# Fitting a nanobody to a Bacillus exosporium leader peptide

A site made of β-strands and proline-rich loops poses a double problem. Its nonpolar side chains need covering, yet any polar group buried along with them needs a partner to replace the water it loses. Here a nanobody faces such a site on the Bacillus exosporium leader peptide.

Target sequence: MSKKDELNSPGILQSAAEDPILIGPKLPTIPPFTLPTGQTGSTGVTKPTGIVSVIFRQISTPAPASINLTLPAINVEVNQIVKLEGVFRSDYVSNPSLTEFSVSSVLNLVRDVTIIAIQVEAQTNIQKPANTQAHLTHNVSVIWVDIPPPGTYVYCLNMSASGVNISTSTIMDRNLTATVISI

Starting nanobody: QVQLQESGGGLVQAGDSLRLSCAASGRTFDILFMGWFRQAPGKEREFVAGIYVEIGETHYADFVKGRFTISRDNVKNTVYLQMNSLKPEDTAVYYCAAVKFEVTNGIPKPVIYWGQGTQVTVSS

A model of the two together, with the target as the first chain:
Amino acid sequence: MSKKDELNSPGILQSAAEDPILIGPKLPTIPPFTLPTGQTGSTGVTKPTGIVSVIFRQISTPAPASINLTLPAINVEVNQIVKLEGVFRSDYVSNPSLTEFSVSSVLNLVRDVTIIAIQVEAQTNIQKPANTQAHLTHNVSVIWVDIPPPGTYVYCLNMSASGVNISTSTIMDRNLTATVISI
Amino acid sequence: QVQLQESGGGLVQAGDSLRLSCAASGRTFDILFMGWFRQAPGKEREFVAGIYVEIGETHYADFVKGRFTISRDNVKNTVYLQMNSLKPEDTAVYYCAAVKFEVTNGIPKPVIYWGQGTQVTVSS
């Protein structure tokens, strides 16, 4: 069951305004924080252009209907970009005794704690005969190019699979790949 | 939906050690990051140490590197802050924080859960 909506802006930790979420006593907004700088490999010589590194994780075992897939920290130097490719599969089983159901799969691409891209697949008001089960699968993907300042970053694929009048939702195969490219 | 309970604070002498604990309960399986922040009287809350819970990657503020260590017990959903060589300037309320994303009305938003804090007092 989702919380009643009070939509304003996309969910990103921001230093400009306090978050209105009512969890415990109202506290000051967290200042933006960044991960401490990792090791740098920068040199004064001309560096070759092209792929510098490929970092990825992939998992095939079933997961709860909300889960993260996080990459090890990535160092980005001047004149480098990060190409991100993410995908997951979600599986749904409808409640057999109801004639209508809805499903929604959400992919959030995250840098550190900031959402940088969102993809959604959703269907509402799906009709079925009573006393039957419907099975439905989503494949949700993103291709994104990130150009952060030089530094060390953690990229994450945040995934959710939700619905109305469903018996189960499961996150299955999932992959996140980051390709660091010197330009 | 996530509750954080800190423990382990207290009054100690300079040079002593303390271990803080933060137990997470509720809907914890999609927590991205857990960490410790501290707030001394009249000062802003500042980051101390954090851990990306899925991969165990740790990060520290420059002022505490070498003295403090963050770790996690995967079974208990608990993070620890081992504080060694404590100094009077470490006196503060220490807060546990957990960051996750929640979808409201189809829109994902970051949510930060805070504990109530545990007092650490270091006398000279």

All structures and outcomes here are model predictions, and none comes from an experiment. Numbering is sequential along each chain rather than by an antibody scheme, and residues are the binder's unless marked as the target's.

## Phe29Tyr, Leu32Met and Pro110Met

The predicted verdict on this design is an impaired binder. In CDR1, Tyr29 keeps phenylalanine's contact with target Pro64 but loses target Ser66. Met32 adds target Val110 to leucine's partners, target Val113 and Cys156, while Met110 in CDR3 only grazes the surface. The added reach apparently does not pay, and the starting design remains the running best.

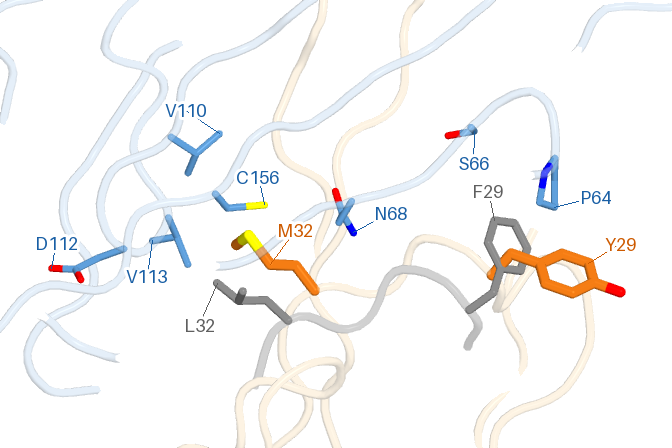
Leu32Met and Phe29Tyr near target Pro64, Ser66, Val113 and Cys156, with old side chains gray, new ones orange and target residues blue. Only one of the repeated predictions is pictured each time, with dashes for its possible hydrogen bonds; the text follows the consensus of the predictions, so the two can differ.

## Phe29Val, Ile31Trp and Tyr52Asn

In simulations, this variant binds far less favorably than the running best and has no reliable placement. Shrinking Phe29 and CDR2's Tyr52 removes the rings resting on target Pro64 and Val154, while Trp31 adds bulk beside target Asn68. Any of these could be responsible.

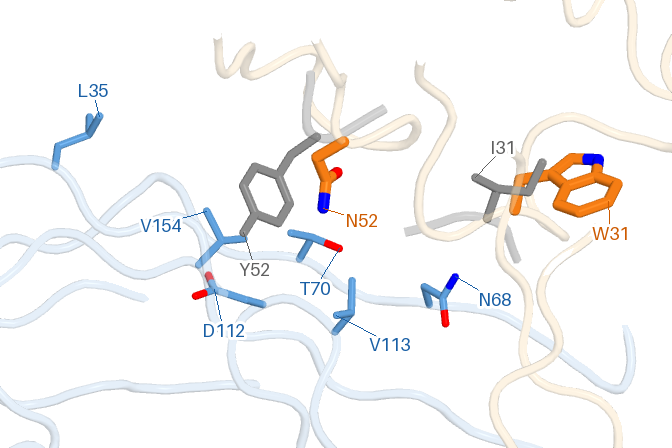
Tyr52Asn and Ile31Trp near target Asn68, Thr70 and Val154.

## Leu32Tyr and Tyr52Arg

With these mutations, the binder is predicted to bind far less tightly, and its position is uncertain. Tyrosine may overfill leucine's space against target Val113 and Cys156, and arginine brings charge to nonpolar target Val154.

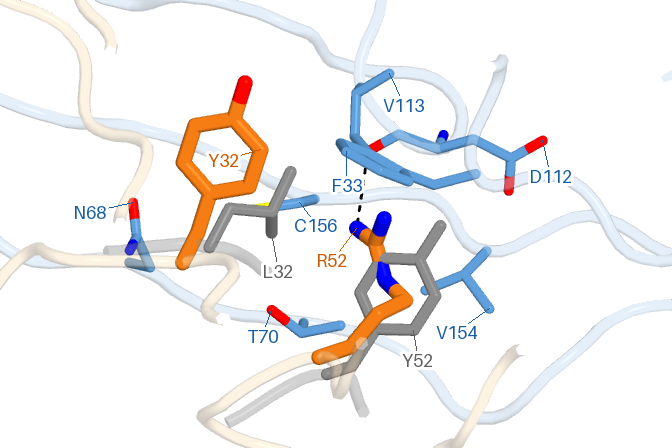
Tyr52Arg and Leu32Tyr near target Val113, Val154 and Cys156.

## Pro108Met, Pro110Leu and Val111Leu

The computed verdict is a severely impaired binder, with no dependable model of the complex. Of these CDR3 residues, only Pro108 had steady partners, target Asn108 and Ile118. Proline restricts the backbone, so removing both prolines may also loosen the loop.

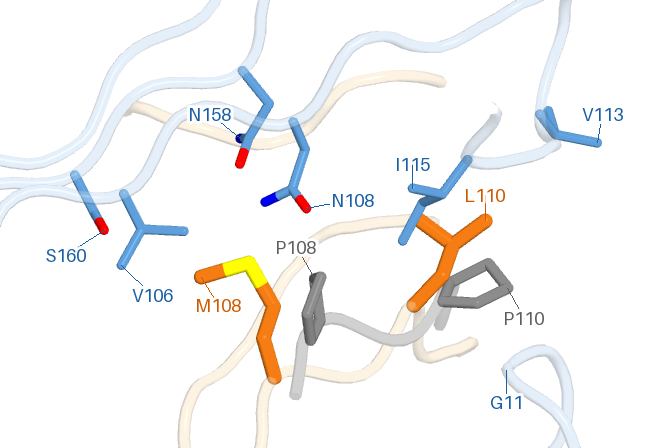
Pro110Leu and Pro108Met near target Asn108, Val113 and Ile115.

## Tyr52Arg and Glu57Val

The modelled variant binds less favorably than the running best. Arg52 trades tyrosine's contact with target Val154 for a hydrogen bond to the backbone of target Asp112. Val57 finds no steady partner, and Leu32 leaves target Val113 and Cys156. The new bond seems poor compensation for the lost nonpolar contact.

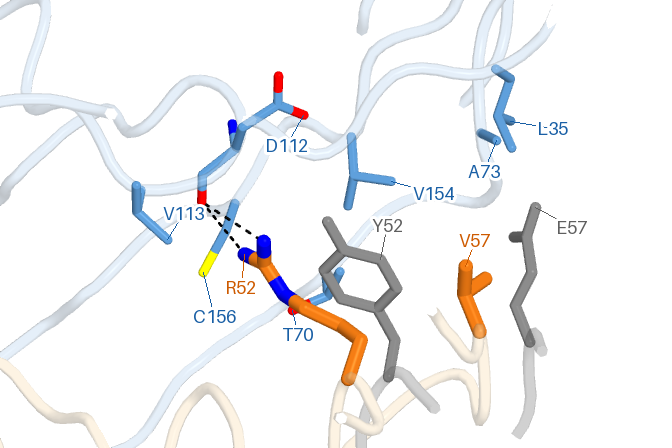
Tyr52Arg and Glu57Val near target Asp112, Val113 and Val154.

## Phe29Gly, Glu54Tyr and Pro108Asn

With this set, the binder is expected to bind far less tightly, and no trustworthy arrangement emerges. Glu54 in CDR2 had formed a salt bridge with target Arg57 and hydrogen bonds with target Thr70. Tyrosine cannot supply that charge, though losing the rings of Phe29 and Pro108 may matter as much.

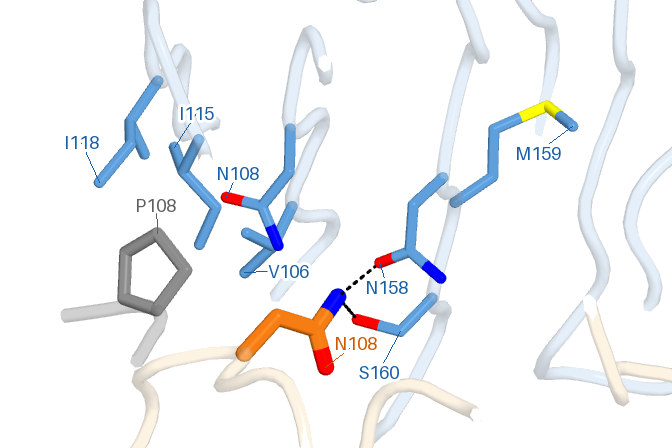
Pro108Asn near target Val106, Asn108 and Ile118.

## Asp30Asn and Ile112Pro

The predicted verdict is an improved binder, and this design becomes the running best. Asn30, whose amide can donate as well as accept, keeps the hydrogen bond to target Ser66, bonds more extensively with target Asn68 and touches target Ile67. Pro112 gives up target Ile30.

The binder also shifts. Tyr52, Glu57 and Pro110 meet target Thr70, Pro72 and Ile115, respectively, while Pro108 loses some packing. The gain cannot be assigned to either mutation alone.

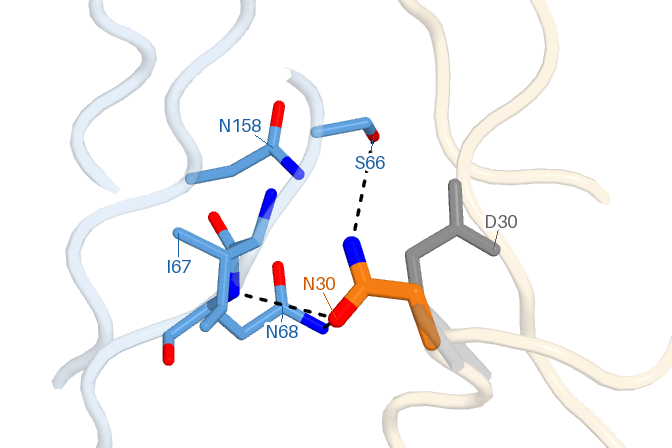
Asp30Asn beside target Ser66, Ile67 and Asn68.

## Val99Tyr and Pro108Leu

In simulations, this variant binds far less favorably than the running best and cannot be placed with confidence. In CDR3, Val99 had lain against target Val113, and Pro108 against target Val106, with a backbone hydrogen bond to target Asn108. Larger side chains may crowd these spots or reshape the loop.

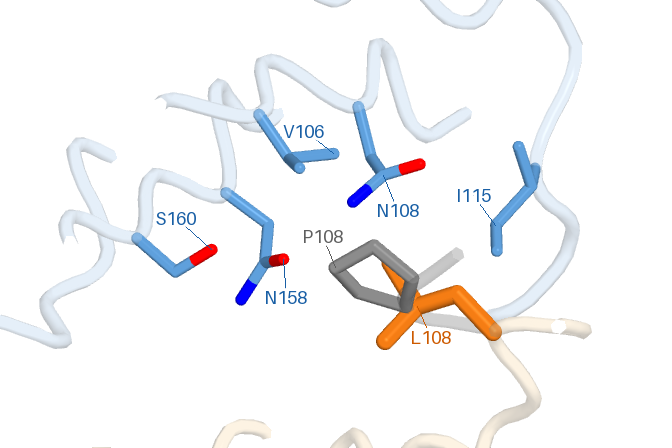
Pro108Leu near target Val106, Asn108 and Ile115.

## Tyr52Arg, Glu54Thr and Phe101Asn

With these mutations, predicted binding is far weaker and the geometry is unresolved. They remove Tyr52's ring, the charge that pairs with target Arg57, and CDR3's Phe101, which covered target Val110, Ile115 and Asn158. Small, polar asparagine is probably a poor cover for that largely nonpolar patch.

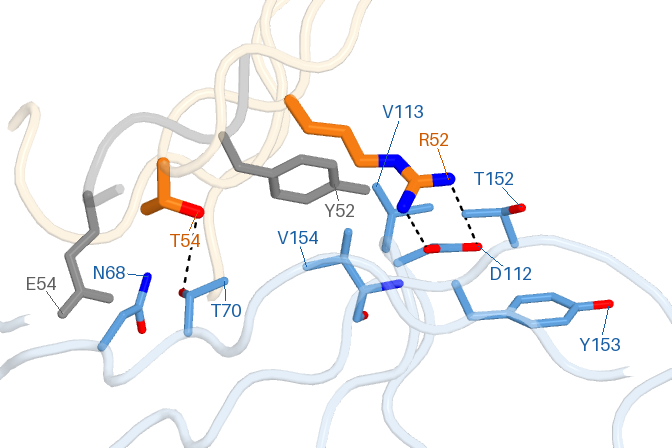
Tyr52Arg and Glu54Thr near target Thr70, Asp112 and Val154.

## Phe29Asn, Pro112Glu and Tyr113Phe

The computed verdict is an impaired binder. Asn29 gives up target Pro64 and only brushes target Ser66. Glu112 reaches target Ile30, and position 113 still has no steady partner. As the binder shifts, Pro108 regains packing but Tyr52 loses target Thr70. Removing the ring at 29 is one plausible cost.

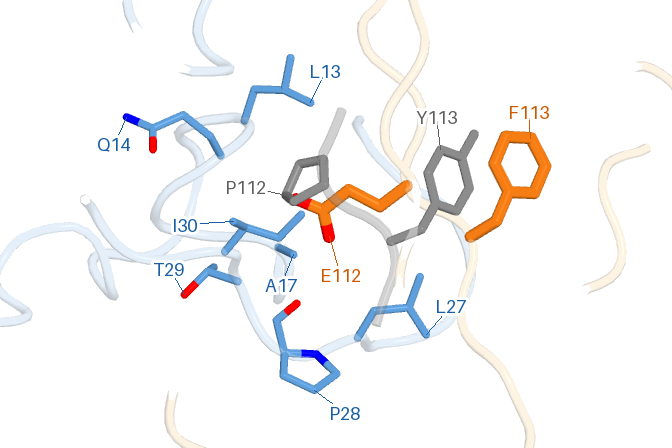
Pro112Glu and Tyr113Phe near target Leu27, Pro28 and Ile30.

## Glu57Tyr, Gly106Leu and Pro110Arg

This variant is predicted to bind more favorably than the running best and replaces it. In CDR2, Tyr57 lies against target Ala73 and Val154, giving up glutamate's backbone hydrogen bond and its contact with target Pro72. In CDR3, Leu106 reaches target Val120 and Ala122, where glycine offered no side chain. Arg110 trades target Ile115 for target Val113, touching it and hydrogen bonding to its backbone.

The binder shifts, and Asn30 loses some of its recent contacts. Broader nonpolar coverage may explain the gain, but no mutation is isolated.

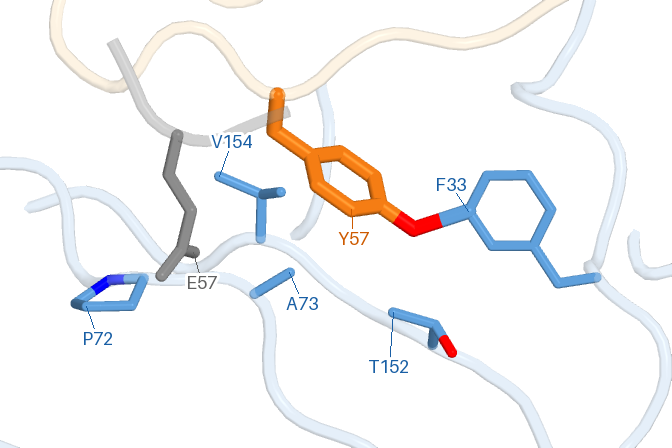
Glu57Tyr near target Pro72, Ala73 and Val154.

## Glu54Gln and Ile55Ser

With this pair, the binder is predicted to bind far less tightly. In a shifted complex, Gln54 still hydrogen bonds to target Arg57 and Thr70, but a neutral amide cannot form the salt bridge. Ser55 only skims target Thr70 and Leu71, whereas isoleucine lay against both as well as target Pro72 and Val154. Hydrogen bonds apparently cannot offset the combined loss of charge and nonpolar bulk.

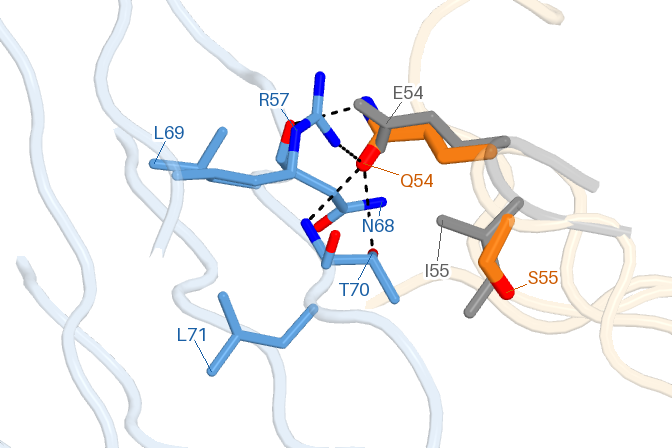
Glu54Gln and Ile55Ser near target Arg57, Thr70 and Leu71, with the old binder laid onto the new pose.

## Ile55Thr, Tyr57Arg and Phe101Gln

The predicted verdict is a severely impaired binder with no well-defined placement. Each mutation makes a contacting side chain more polar, which probably suits neither target Leu71 and Val154 under CDR2 nor target Val110 and Ile115 under CDR3.

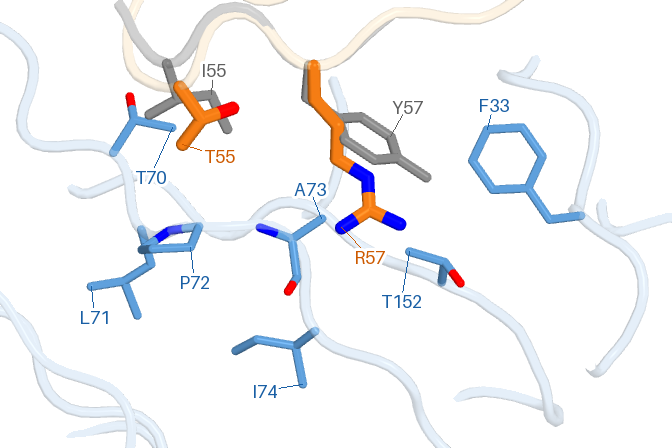
Ile55Thr and Tyr57Arg near target Leu71, Pro72 and Ala73, with the variant laid onto the earlier design's pose.

## Asn30Gly, Leu32Ile and Leu106Phe

In simulations, this variant binds far less favorably than the running best. Gly30 keeps the backbone hydrogen bond to target Asn68 but loses target Ser66. Ile32, branched nearer its backbone, keeps target Cys156 but loses target Val113. Phe106 adds target Ser104, and the shifted binder gains contacts elsewhere, yet the CDR1 losses seem to weigh more.

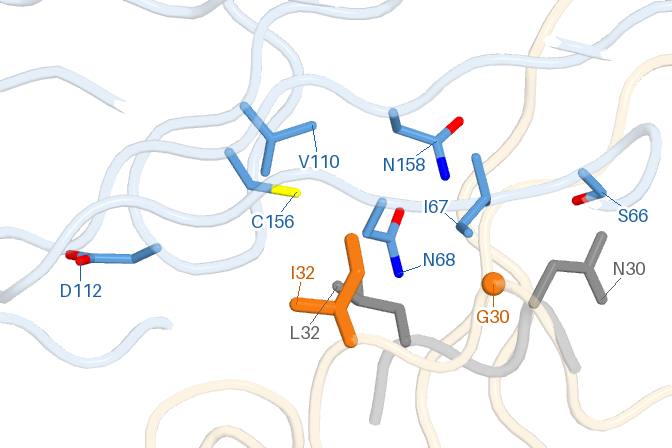
Leu32Ile and Asn30Gly near target Ser66, Asn68 and Cys156.

## Glu54Tyr, Phe101Tyr and Pro108Glu

With these mutations, expected binding is far weaker, and the model cannot settle on an arrangement. The charge facing target Arg57 is removed again. Tyr101 brings a hydroxyl toward target Val110 and Ile115, and Glu108 puts a carboxylate where proline met target Val106, Ile115 and Ile118. Either could be costly to bury.

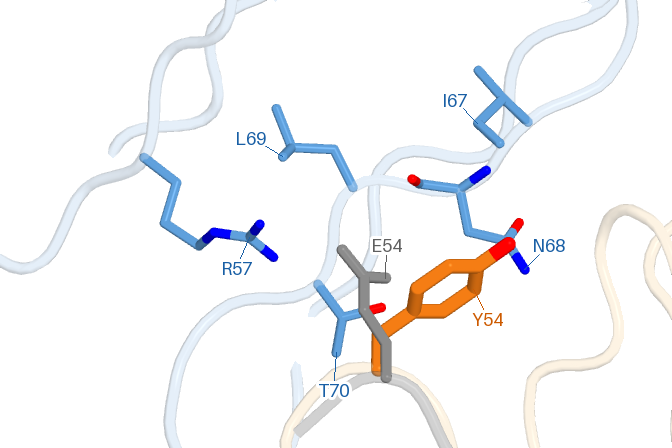
Glu54Tyr near target Arg57, Leu69 and Thr70, with the variant laid onto the earlier design's pose.

## Asn30Asp, Ile31Thr and Pro112Val

The computed verdict is an improved binder, which becomes the running best. Asp30 makes the same contacts as asparagine, and Thr31, like isoleucine, only grazes target Asn68. Val112 rests on target Leu27, whereas proline touched target Ile21.

As the binder shifts, framework Phe37 and Phe47 meet target Ile30, and Arg45 meets target Pro28. This added coverage may outweigh Leu106 leaving target Val120 and Arg110 loosening against target Val113.

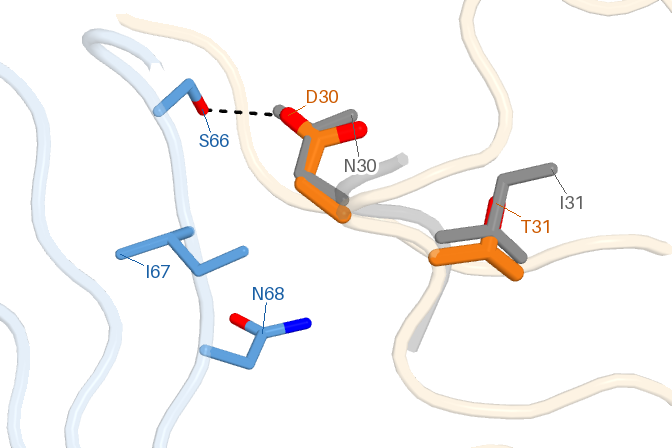
Asn30Asp and Ile31Thr beside target Ser66, Ile67 and Asn68.

## What this target asks of a binder

That last design is the best overall, with a confidently modelled interface and far better predicted binding than the start. It carries Ile31Thr, Glu57Tyr, Gly106Leu, Pro110Arg and Ile112Val, with position 30 back to aspartate.

Final nanobody: QVQLQESGGGLVQAGDSLRLSCAASGRTFDTLFMGWFRQAPGKEREFVAGIYVEIGYTHYADFVKGRFTISRDNVKNTVYLQMNSLKPEDTAVYYCAAVKFEVTNLIPKRVVYWGQGTQVTVSS

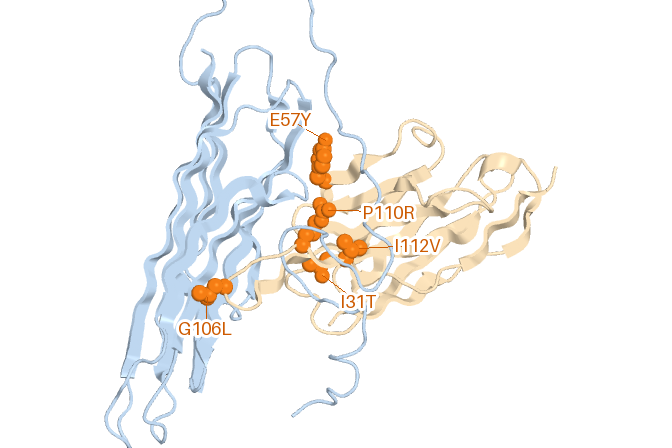
The final complex, with the target pale blue, the binder pale orange and side chains that differ from the start shown as orange spheres.

Because mutations always came in groups, each preference is an inference. The predictions favor glutamate at 54 to pair with target Arg57, and aspartate or asparagine at 30 to hydrogen bond with target Ser66. Around these, they favor nonpolar and aromatic cover: Phe29 on target Pro64, Leu32 on target Val113 and Cys156, Tyr52, Ile55 and Tyr57 around target Val154, Phe101 on target Val110 and Ile115, and compact Pro108 beside target Val106 and Ile118.

They also favor leucine at 106, arginine at 110 within reach of the backbone of target Val113, and Val112 joining framework Phe37, Arg45, Phe47 and Trp114 along the target loop from Pro25 to Pro31. They disfavor designs that neutralize Glu54, replace Phe29, Leu32, Tyr52 or Pro108, or put more polar side chains at 55 and 101.